The target was an endo-1,4-beta-xylanase from Hypocreales: MTITKALGLVLSLAVGALSVPYGPEQPAPLVARQAGAPHWYKYWANDQAVVEADDLDGGLFTVEWNEPNGGNFVIGKGYQTGFDTKFNYSGTFRPGSNSNTYLALYGWTYGPTSEYYVMESFGVHHPADNPNSTCYGHFTSDGGTYEIWDKYNGRIHQLWSVRTTRRVGGTITTGNHFRAFEAVGLELGRHGEMIIGIEGQWGSGAATITAGVPPATRVVESATPTTRTQVSTRRDTCTASIDIS

The starting design was a 70-residue minibinder: MKKLTKEEIEKIAKGNKLTIEDEKLDKFKKELNEKGEDDGDVVEKLAEMLGLDEDSVTDFVKRLFYLMDE

The predicted pose of the binder on its target:
Amino acid sequence: MTITKALGLVLSLAVGALSVPYGPEQPAPLVARQAGAPHWYKYWANDQAVVEADDLDGGLFTVEWNEPNGGNFVIGKGYQTGFDTKFNYSGTFRPGSNSNTYLALYGWTYGPTSEYYVMESFGVHHPADNPNSTCYGHFTSDGGTYEIWDKYNGRIHQLWSVRTTRRVGGTITTGNHFRAFEAVGLELGRHGEMIIGIEGQWGSGAATITAGVPPATRVVESATPTTRTQVSTRRDTCTASIDIS
Amino acid sequence: MKKLTKEEIEKIAKGNKLTIEDEKLDKFKKELNEKGEDDGDVVEKLAEMLGLDEDSVTDFVKRLFYLMDE
């Protein structure tokens, strides 16, 4: 925290006082965070968001949203620093009608700055069908086929690995997606956060997700096929096969 | 692309639990509004201005850029 506007008034004297506690939250030791379970909780919501979330034990979290005015949120669990790993998750994702929401492995890199999504499921709109987006092809990972897309959202370069058949729960081998981005020239920088999360903007819905726990085989209908909404003819350009080996 | 006022920047900072000193705010506003292209290190530069790690400011900067793209 480098900015302090109001607190200098109170103690007025001298030494810069208790009014300015500097320092971001103390980072955990990097090695321990990278080796641990994916239980780091991210909660972000703008002032217009109508969302309730619970940070529960371990990798478990819940999100309920009703975003009639375009409020935005990103909520989930994972790691403060991304890396090549097998990221398991399980749970439910129930976007309501007209909900513009994503269930994704979500993260950032720096130098260059990229916001990336491994899209497992989504609401009523395909997230990469913006006319300013580009598809680079497809590849397979963890039993699914993914299309690689990018676009700019304002000044943020967004990278997308979009599963062609929606799912809720499974394993994401994160390095496969990172290699797919790099294979098509979409450079990744130093990794920041990497979570399994819910991002929402419109509509209503609910999710219950456990990061780090795969779907139970005995309750197996968990691999429910989802139908991708076809809203853009630009997706016909995704025919190239991406070699990630 | 919309330029943001100091009041808009401060409001978003408060919502992200950040406080920006007035002397840094002018320089930050200038860099934010006048940097017209994404050169791959914009978040790093903005974080450095605030004396914070990239992870600490990313959500704040994402919201600012979203508003500027309206």

The site lay across several of the target's strands and their neighboring loops. It offered aromatic side chains, including Trp44, Trp108, Tyr110 and Tyr152, among charged ones such as Lys42, Glu115, Arg155 and Arg190. The binder met this surface mainly with helices 3 and 4.

The structures and effects on binding described here are computed estimates, and none was measured. Each variant was built from, and compared with, the best design up to that point, called the parent.

## Variant 1: D55Q

Asp55, on the binder's helix 4, began with a hydrogen bond to target Tyr110. Changing it to glutamine was predicted to improve binding greatly, and the variant became the parent.

Gln55 hydrogen-bonded to the backbone of target Gln80 and rested against Gly192. The binder shifted, and its Arg63 gained a salt bridge with target Asp47, while its Asn16 let go of target Trp44. A longer, neutral side chain probably reached the backbone more easily and better suited the neighborhood of the target's acidic Glu193.

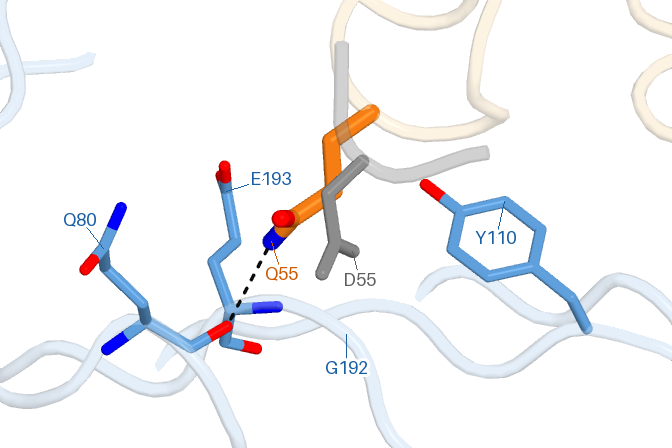
D55Q with the old side chain in gray, the new one in orange, and target Gln80, Tyr110, Gly192 and Glu193 in blue. Throughout, dashed lines are the polar contacts of just the one model drawn; the text follows the consensus of the predictions, so the two can differ.

## Variant 2: E54R

Next door on helix 4, binder Glu54 lay against target Tyr110 and formed a salt bridge with Arg190. With arginine in its place, the design ranked lower, so the parent stayed.

Arg54 still touched Tyr110, but the salt bridge disappeared and the binder moved. The likely cost was replacing an attractive pair of charges with two positive ones.

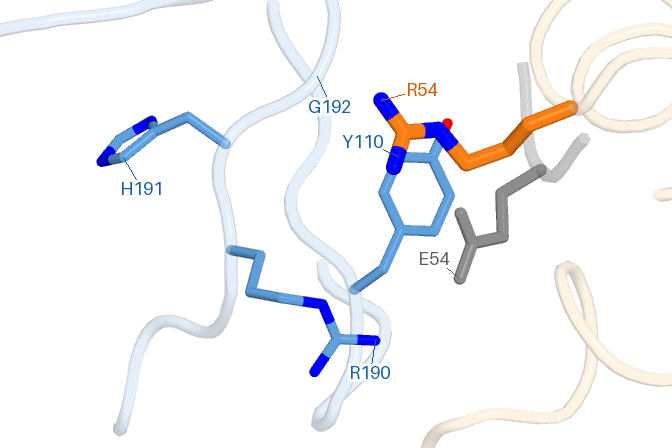
E54R beside target Tyr110, Arg190, His191 and Gly192.

## Variant 3: D39F+Y66N

Binder Asp39, on helix 3, only grazed target Tyr152 and Arg155. On helix 4, the parent's Tyr66 hydrogen-bonded to the backbone of target Gly70 and leaned on Asn72. Together, phenylalanine at 39 and asparagine at 66 were expected to enhance affinity, and both were carried forward.

Phe39 nestled among target Trp108, Thr113, Arg155 and Ile156, with a backbone-to-backbone hydrogen bond to Arg155. Binder Asn66 hydrogen-bonded to target Asn46, and in the shifted pose, binder Asp38 and Glu70 bonded to target Tyr152 and Gln48, respectively. A ring plausibly suited the largely nonpolar patch better than a carboxylate, but neither change was tested alone.

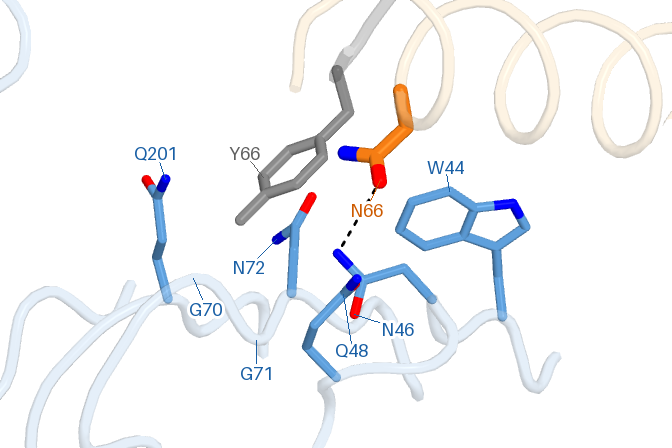
Y66N among target residues including Asn46, Gln48, Gly70 and Asn72.

## Variant 4: D38H

In the binder loop before helix 3, Asp38 now made a hydrogen bond to target Tyr152. Histidine here was predicted to be harmful and was not kept.

His38 found no stable partner. The binder also shifted, losing the backbone bond between its Phe39 and target Arg155, which suggests that contact at position 38 helped seat the neighboring residues.

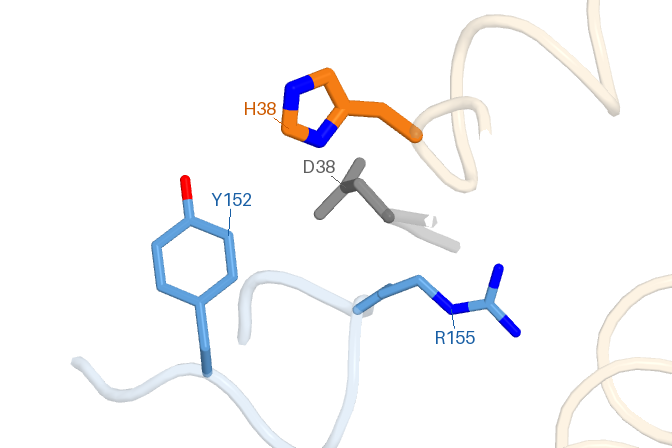
D38H near target Tyr152 and Arg155.

## Variant 5: E54R

The glutamate-to-arginine change was next made in the parent carrying Phe39 and Asn66, where binder Glu54 still touched target Tyr110 and paired with Arg190. This variant ranked far lower and was dropped.

Arg54 preserved the packing and gave up the salt bridge. With no other contact changes apparent, the charge reversal beside Arg190 was the most likely cause.

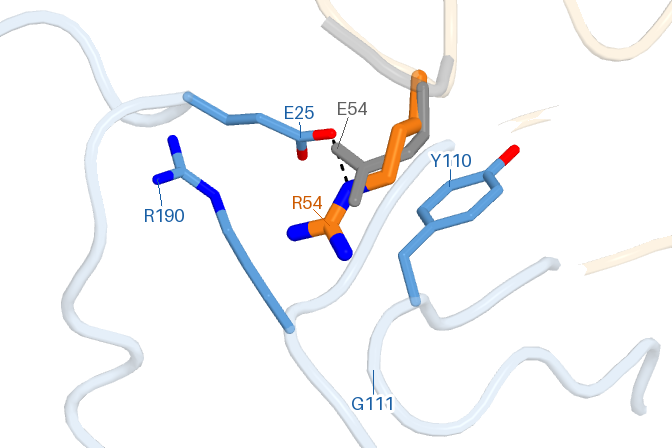
E54R with target Glu25, Tyr110, Gly111 and Arg190.

## Variant 6: E54V

Valine, small and uncharged, took the place of binder Glu54 beside target Tyr110 and Arg190. The change was expected to reduce affinity, and the parent stood.

Val54 packed against Tyr110, while a different binder residue, Glu44, picked up a salt bridge with Arg190. That substitute apparently did not make up for the original pairing, so the position of the negative charge seemed to matter too.

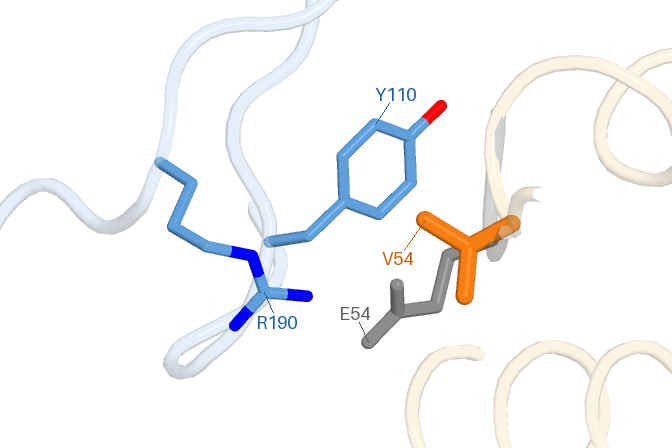
E54V next to target Tyr110 and Arg190.

## Variant 7: Q55W

Binder Gln55 hydrogen-bonded to the backbone of target Gln80 and lay against Tyr110 and Gly192. Swapping it for tryptophan was predicted to impair binding severely, so glutamine stayed.

Trp55 held on to Tyr110 but lost Gln80 and Gly192 as the binder moved. The bulky, rigid ring probably could not fit where the slender amide had reached the target's backbone.

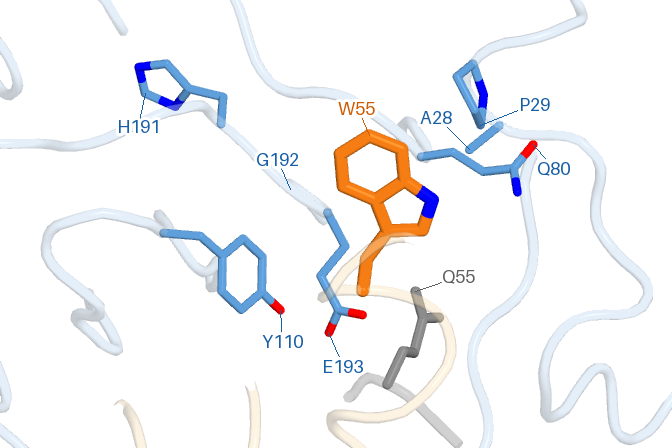
Q55W surrounded by target residues including Gln80, Tyr110, Gly192 and Glu193.

## Variant 8: D38P

Proline replaced Asp38, the binder loop residue bonded to target Tyr152. The resulting design ranked lower than the parent and was set aside.

Pro38 merely brushed target Tyr152, Gly154 and Arg155. Its side chain could not supply the hydrogen bond and seemed to offer little packing in return. Proline's restricted backbone may also have suited the loop poorly.

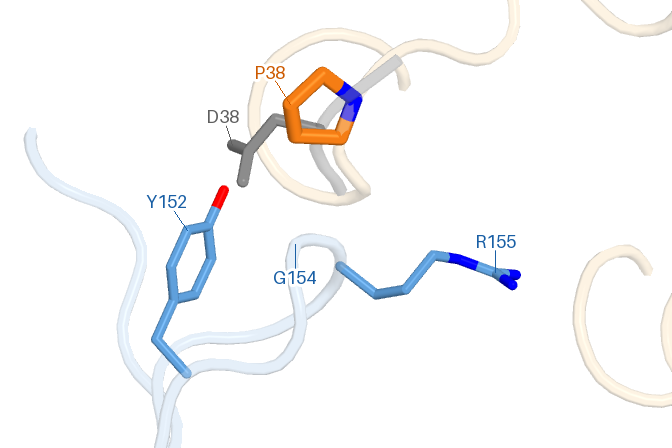
D38P alongside target Tyr152, Gly154 and Arg155.

## Variant 9: E54L

Leucine, close to glutamate in size but nonpolar, replaced binder Glu54, which had contacted target Tyr110 and Arg190. It was predicted to be very harmful and was not retained.

Leu54 touched Tyr110 without a salt bridge, and the binder slid, breaking the bonds from its Asp38 to target Tyr152 and its Gln55 to target Gln80. Arginine, valine and leucine had all preserved the Tyr110 contact, pointing to negative charge as glutamate's key contribution.

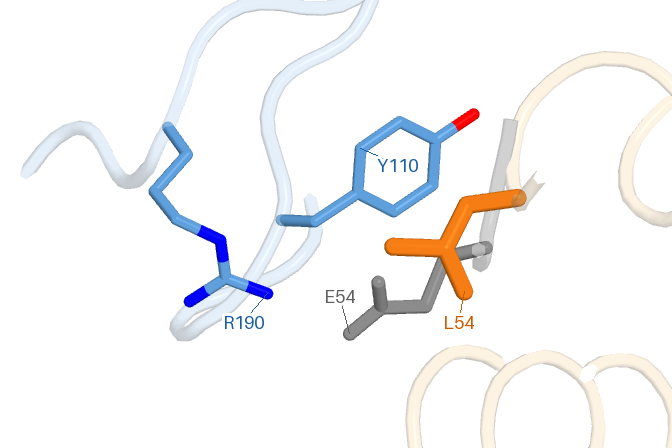
E54L with target Tyr110 and Arg190.

## Variant 10: K62W

From helix 4, binder Lys62 lay along target Trp44, hydrogen-bonded to Tyr106 and formed a salt bridge with Glu115. Tryptophan at this position was expected to reduce affinity, and lysine was kept.

In the altered pose, Trp62 made only glancing contact with target Trp44 and Ile156. Despite its aromatic surroundings, this spot seemed to call for a flexible chain ending in a positive charge.

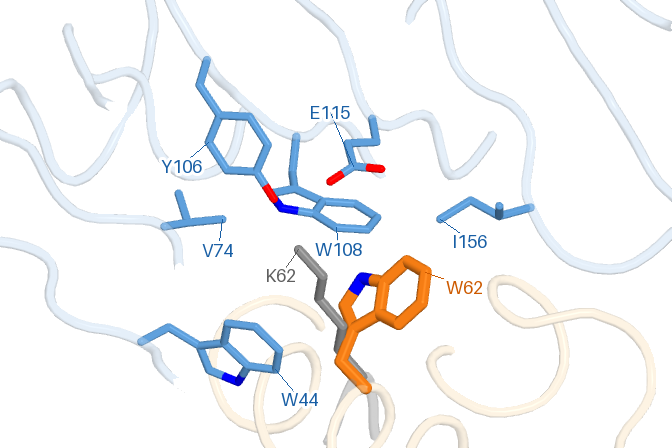
K62W among target residues including Trp44, Tyr106, Glu115 and Ile156.

## Variant 11: G40L+F65V

Binder Gly40, on helix 3, scarcely met target Thr113, while Phe65, on helix 4, rested on target Arg155. Enlarging the first to leucine and shrinking the second to valine gave a variant that ranked far lower. Neither change was kept.

Leu40 packed against Thr113 and Val65 still reached Arg155, but the binder shifted and its Glu70 lost a hydrogen bond to target Gln48. Crowding at 40, loss of the flat ring at 65, or both could have been responsible.

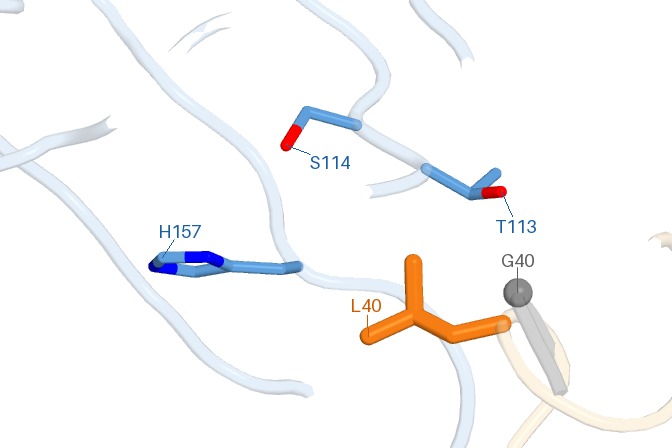
G40L near target Thr113, Ser114 and His157, with the old binder overlaid on the new pose.

## Variant 12: D38L

This change put a hydrophobic leucine where binder Asp38 had hydrogen-bonded to target Tyr152. It was predicted to be harmless, ranking about level with the parent, which stayed in place.

Leu38 packed against target Tyr152 and Arg155. The backbone of binder Glu37 gained a hydrogen bond to Arg155, while binder Asp69 lost its salt bridge to that residue. Packing could apparently stand in for the hydrogen bond at 38, whereas histidine and proline had supplied neither firmly.

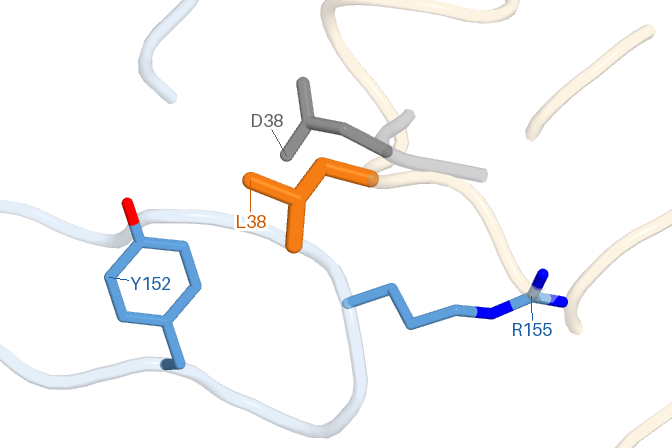
D38L beside target Tyr152 and Arg155.

## Variant 13: D38S+F65L

Serine replaced binder Asp38, the partner of target Tyr152, and leucine replaced binder Phe65, which lay on target Arg155. The pair was predicted to impair binding greatly and was discarded.

Ser38 lost Tyr152 and hardly reached Arg155. Leu65 maintained its packing, but neighboring binder Asn66 came away from target Asn46. Serine may have been too short, or leucine a poor substitute for the ring, and this variant could not separate the two effects.

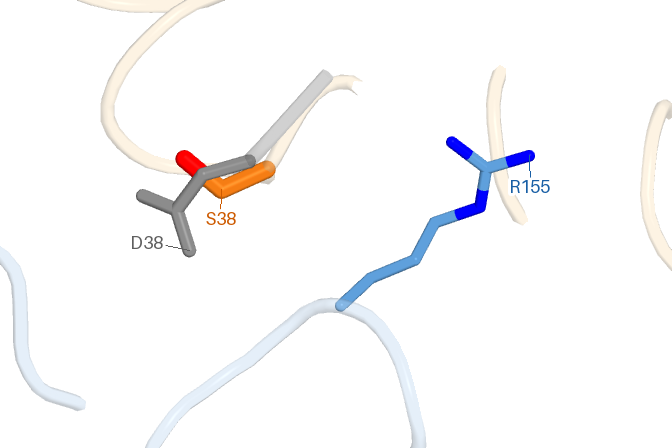
D38S and target Arg155, with the old binder superimposed on the new pose.

## Variant 14: G15K

Gly15, on the binder's helix 1, had no lasting contact with the target. With lysine there, the design ranked higher and became the new parent.

Lys15 formed a salt bridge with Asp47 in a target loop. Elsewhere, the backbones of binder Gly36 and Glu37 gained hydrogen bonds to target Arg155. The long, positive side chain probably helped by reaching an acidic partner from a position that had no contact to give up.

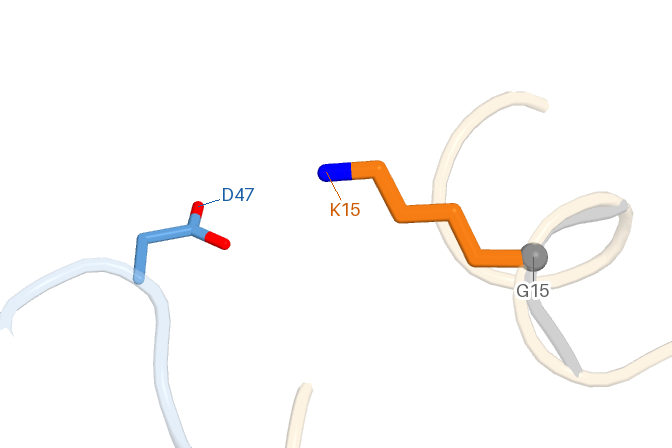
G15K and target Asp47, with the old binder placed on the new pose.

## Variant 15: F65Y

Changing binder Phe65 to tyrosine added a hydroxyl to the ring that rested on target Arg155. This was expected to reduce affinity, so phenylalanine remained.

Tyr65 still lay on Arg155, but the arginine lost its bonds to the backbones of binder Gly36 and Glu37. The hydroxyl may have disturbed the way Arg155 sat between the binder's helix and loop.

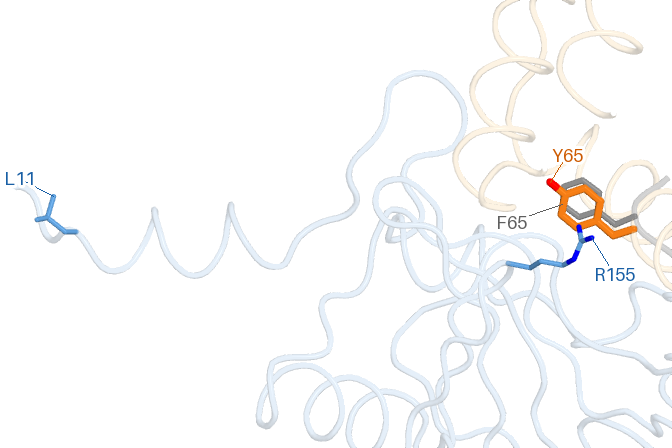
F65Y with target Leu11 and Arg155.

## Variant 16: G40Y

In the current parent, binder Gly40 only skimmed target Thr113 and Arg155. A tyrosine at this point on helix 3 was predicted to be very harmful and was not adopted.

Tyr40 packed against Thr113, but binder Gly36 lost its bond to target Arg155, and binder Asn66 its packing with target Asn46. As in the variant containing Leu40, added bulk may have kept the binder from settling closely.

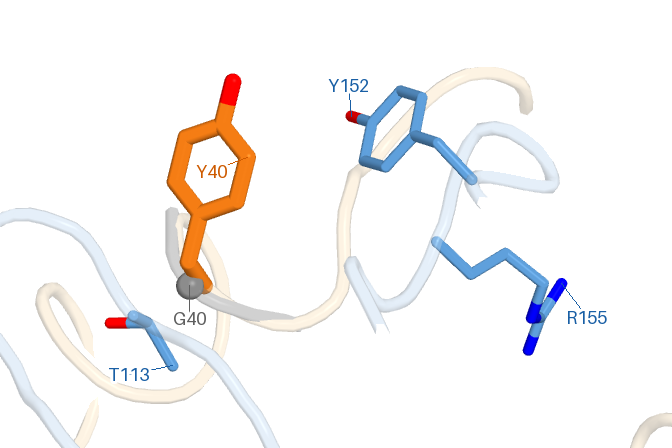
G40Y near target Thr113, Tyr152 and Arg155.

## Variant 17: M68Q

Near the end of helix 4, binder Met68 made only faint contact with target Arg155. The glutamine variant ranked far lower, leaving the parent unchanged.

Gln68 both packed against Arg155 and hydrogen-bonded to it. However, binder Gly36 and Glu37 lost their bonds to that arginine, and binder Gln55 traded its bond to target Gln80 for bonds to Tyr110 and Glu193. Glutamine may have competed with the loop for Arg155, though the contacts did not clearly explain so large a drop.

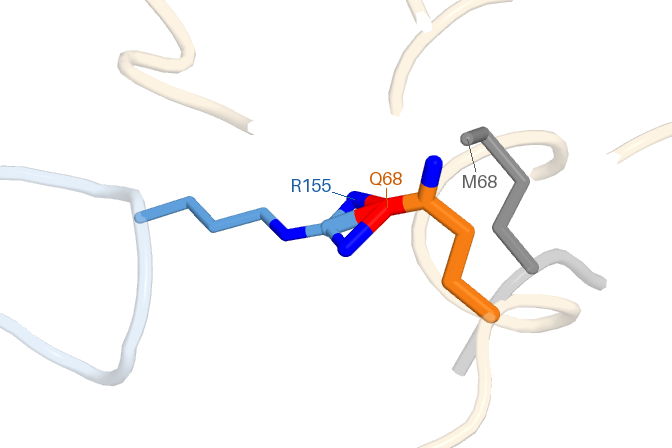
M68Q next to target Arg155.

## Variant 18: D59Q

Binder Asp59, on helix 4, formed a salt bridge with target Lys42 and leaned on Trp44. Replacing it with glutamine was expected to reduce affinity sharply, and aspartate was retained.

Gln59 kept the Trp44 contact and hydrogen-bonded to target Tyr106, but the salt bridge was gone. The binder shifted, breaking the bonds from its Asp38 and Phe39 to target Tyr152 and Arg155. The charge pair had probably helped hold the whole binder in position.

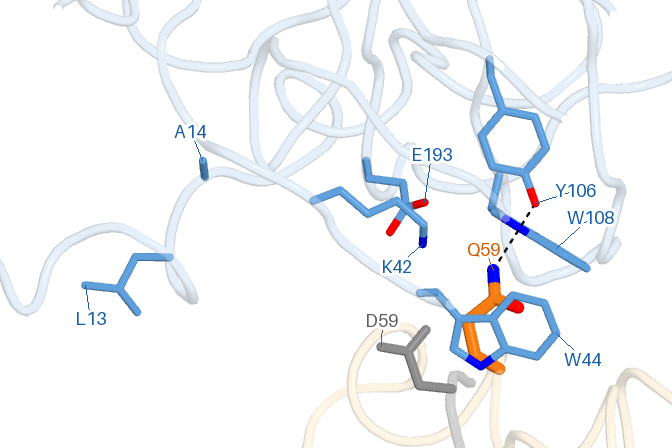
D59Q among target residues including Lys42, Trp44, Tyr106 and Trp108.

## What the predictions favor

The best design was variant 14, which carried G15K+D39F+D55Q+Y66N. It ranked far higher than the start, and its interface was predicted with confidence.

Its sequence was: MKKLTKEEIEKIAKKNKLTIEDEKLDKFKKELNEKGEDFGDVVEKLAEMLGLDEQSVTDFVKRLFNLMDE

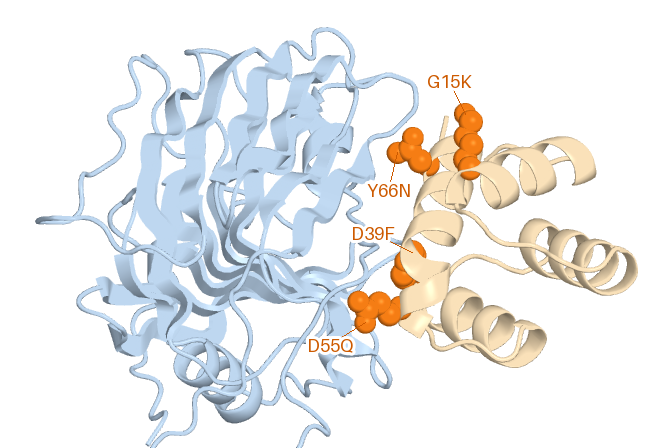
The whole final complex, with the target in pale blue, the binder in pale orange and the side chains that differ from the start as orange spheres.

Against this target, the predictions favor a binder whose helix 4 matches the site's charges. That means acids at 54 and 59 for target Arg190 and Lys42, and a lysine at 62 for target Glu115, each also lying against an aromatic ring. A neutral glutamine at 55 suits the backbone of target Gln80, and a lysine at 15 can join binder Arg63 in pairing with target Asp47.

They also favor phenylalanine at 39, against target Trp108 and Ile156, together with asparagine at 66, facing target Asn46, although these were only assessed as a pair. Binder position 38 appears to need firm contact with target Tyr152, through either aspartate's hydrogen bond or leucine's packing. Around target Arg155, the preferred binder keeps Phe65 and Met68, with its loop backbone free to bond to the arginine.

The changes to avoid, by these predictions, are removing or reversing the paired charges, adding bulk at 40, putting tryptophan at 55 or 62, and making 65 or 68 more polar. Several lower-ranked variants gained contacts, so any new contact should be weighed against those it displaces.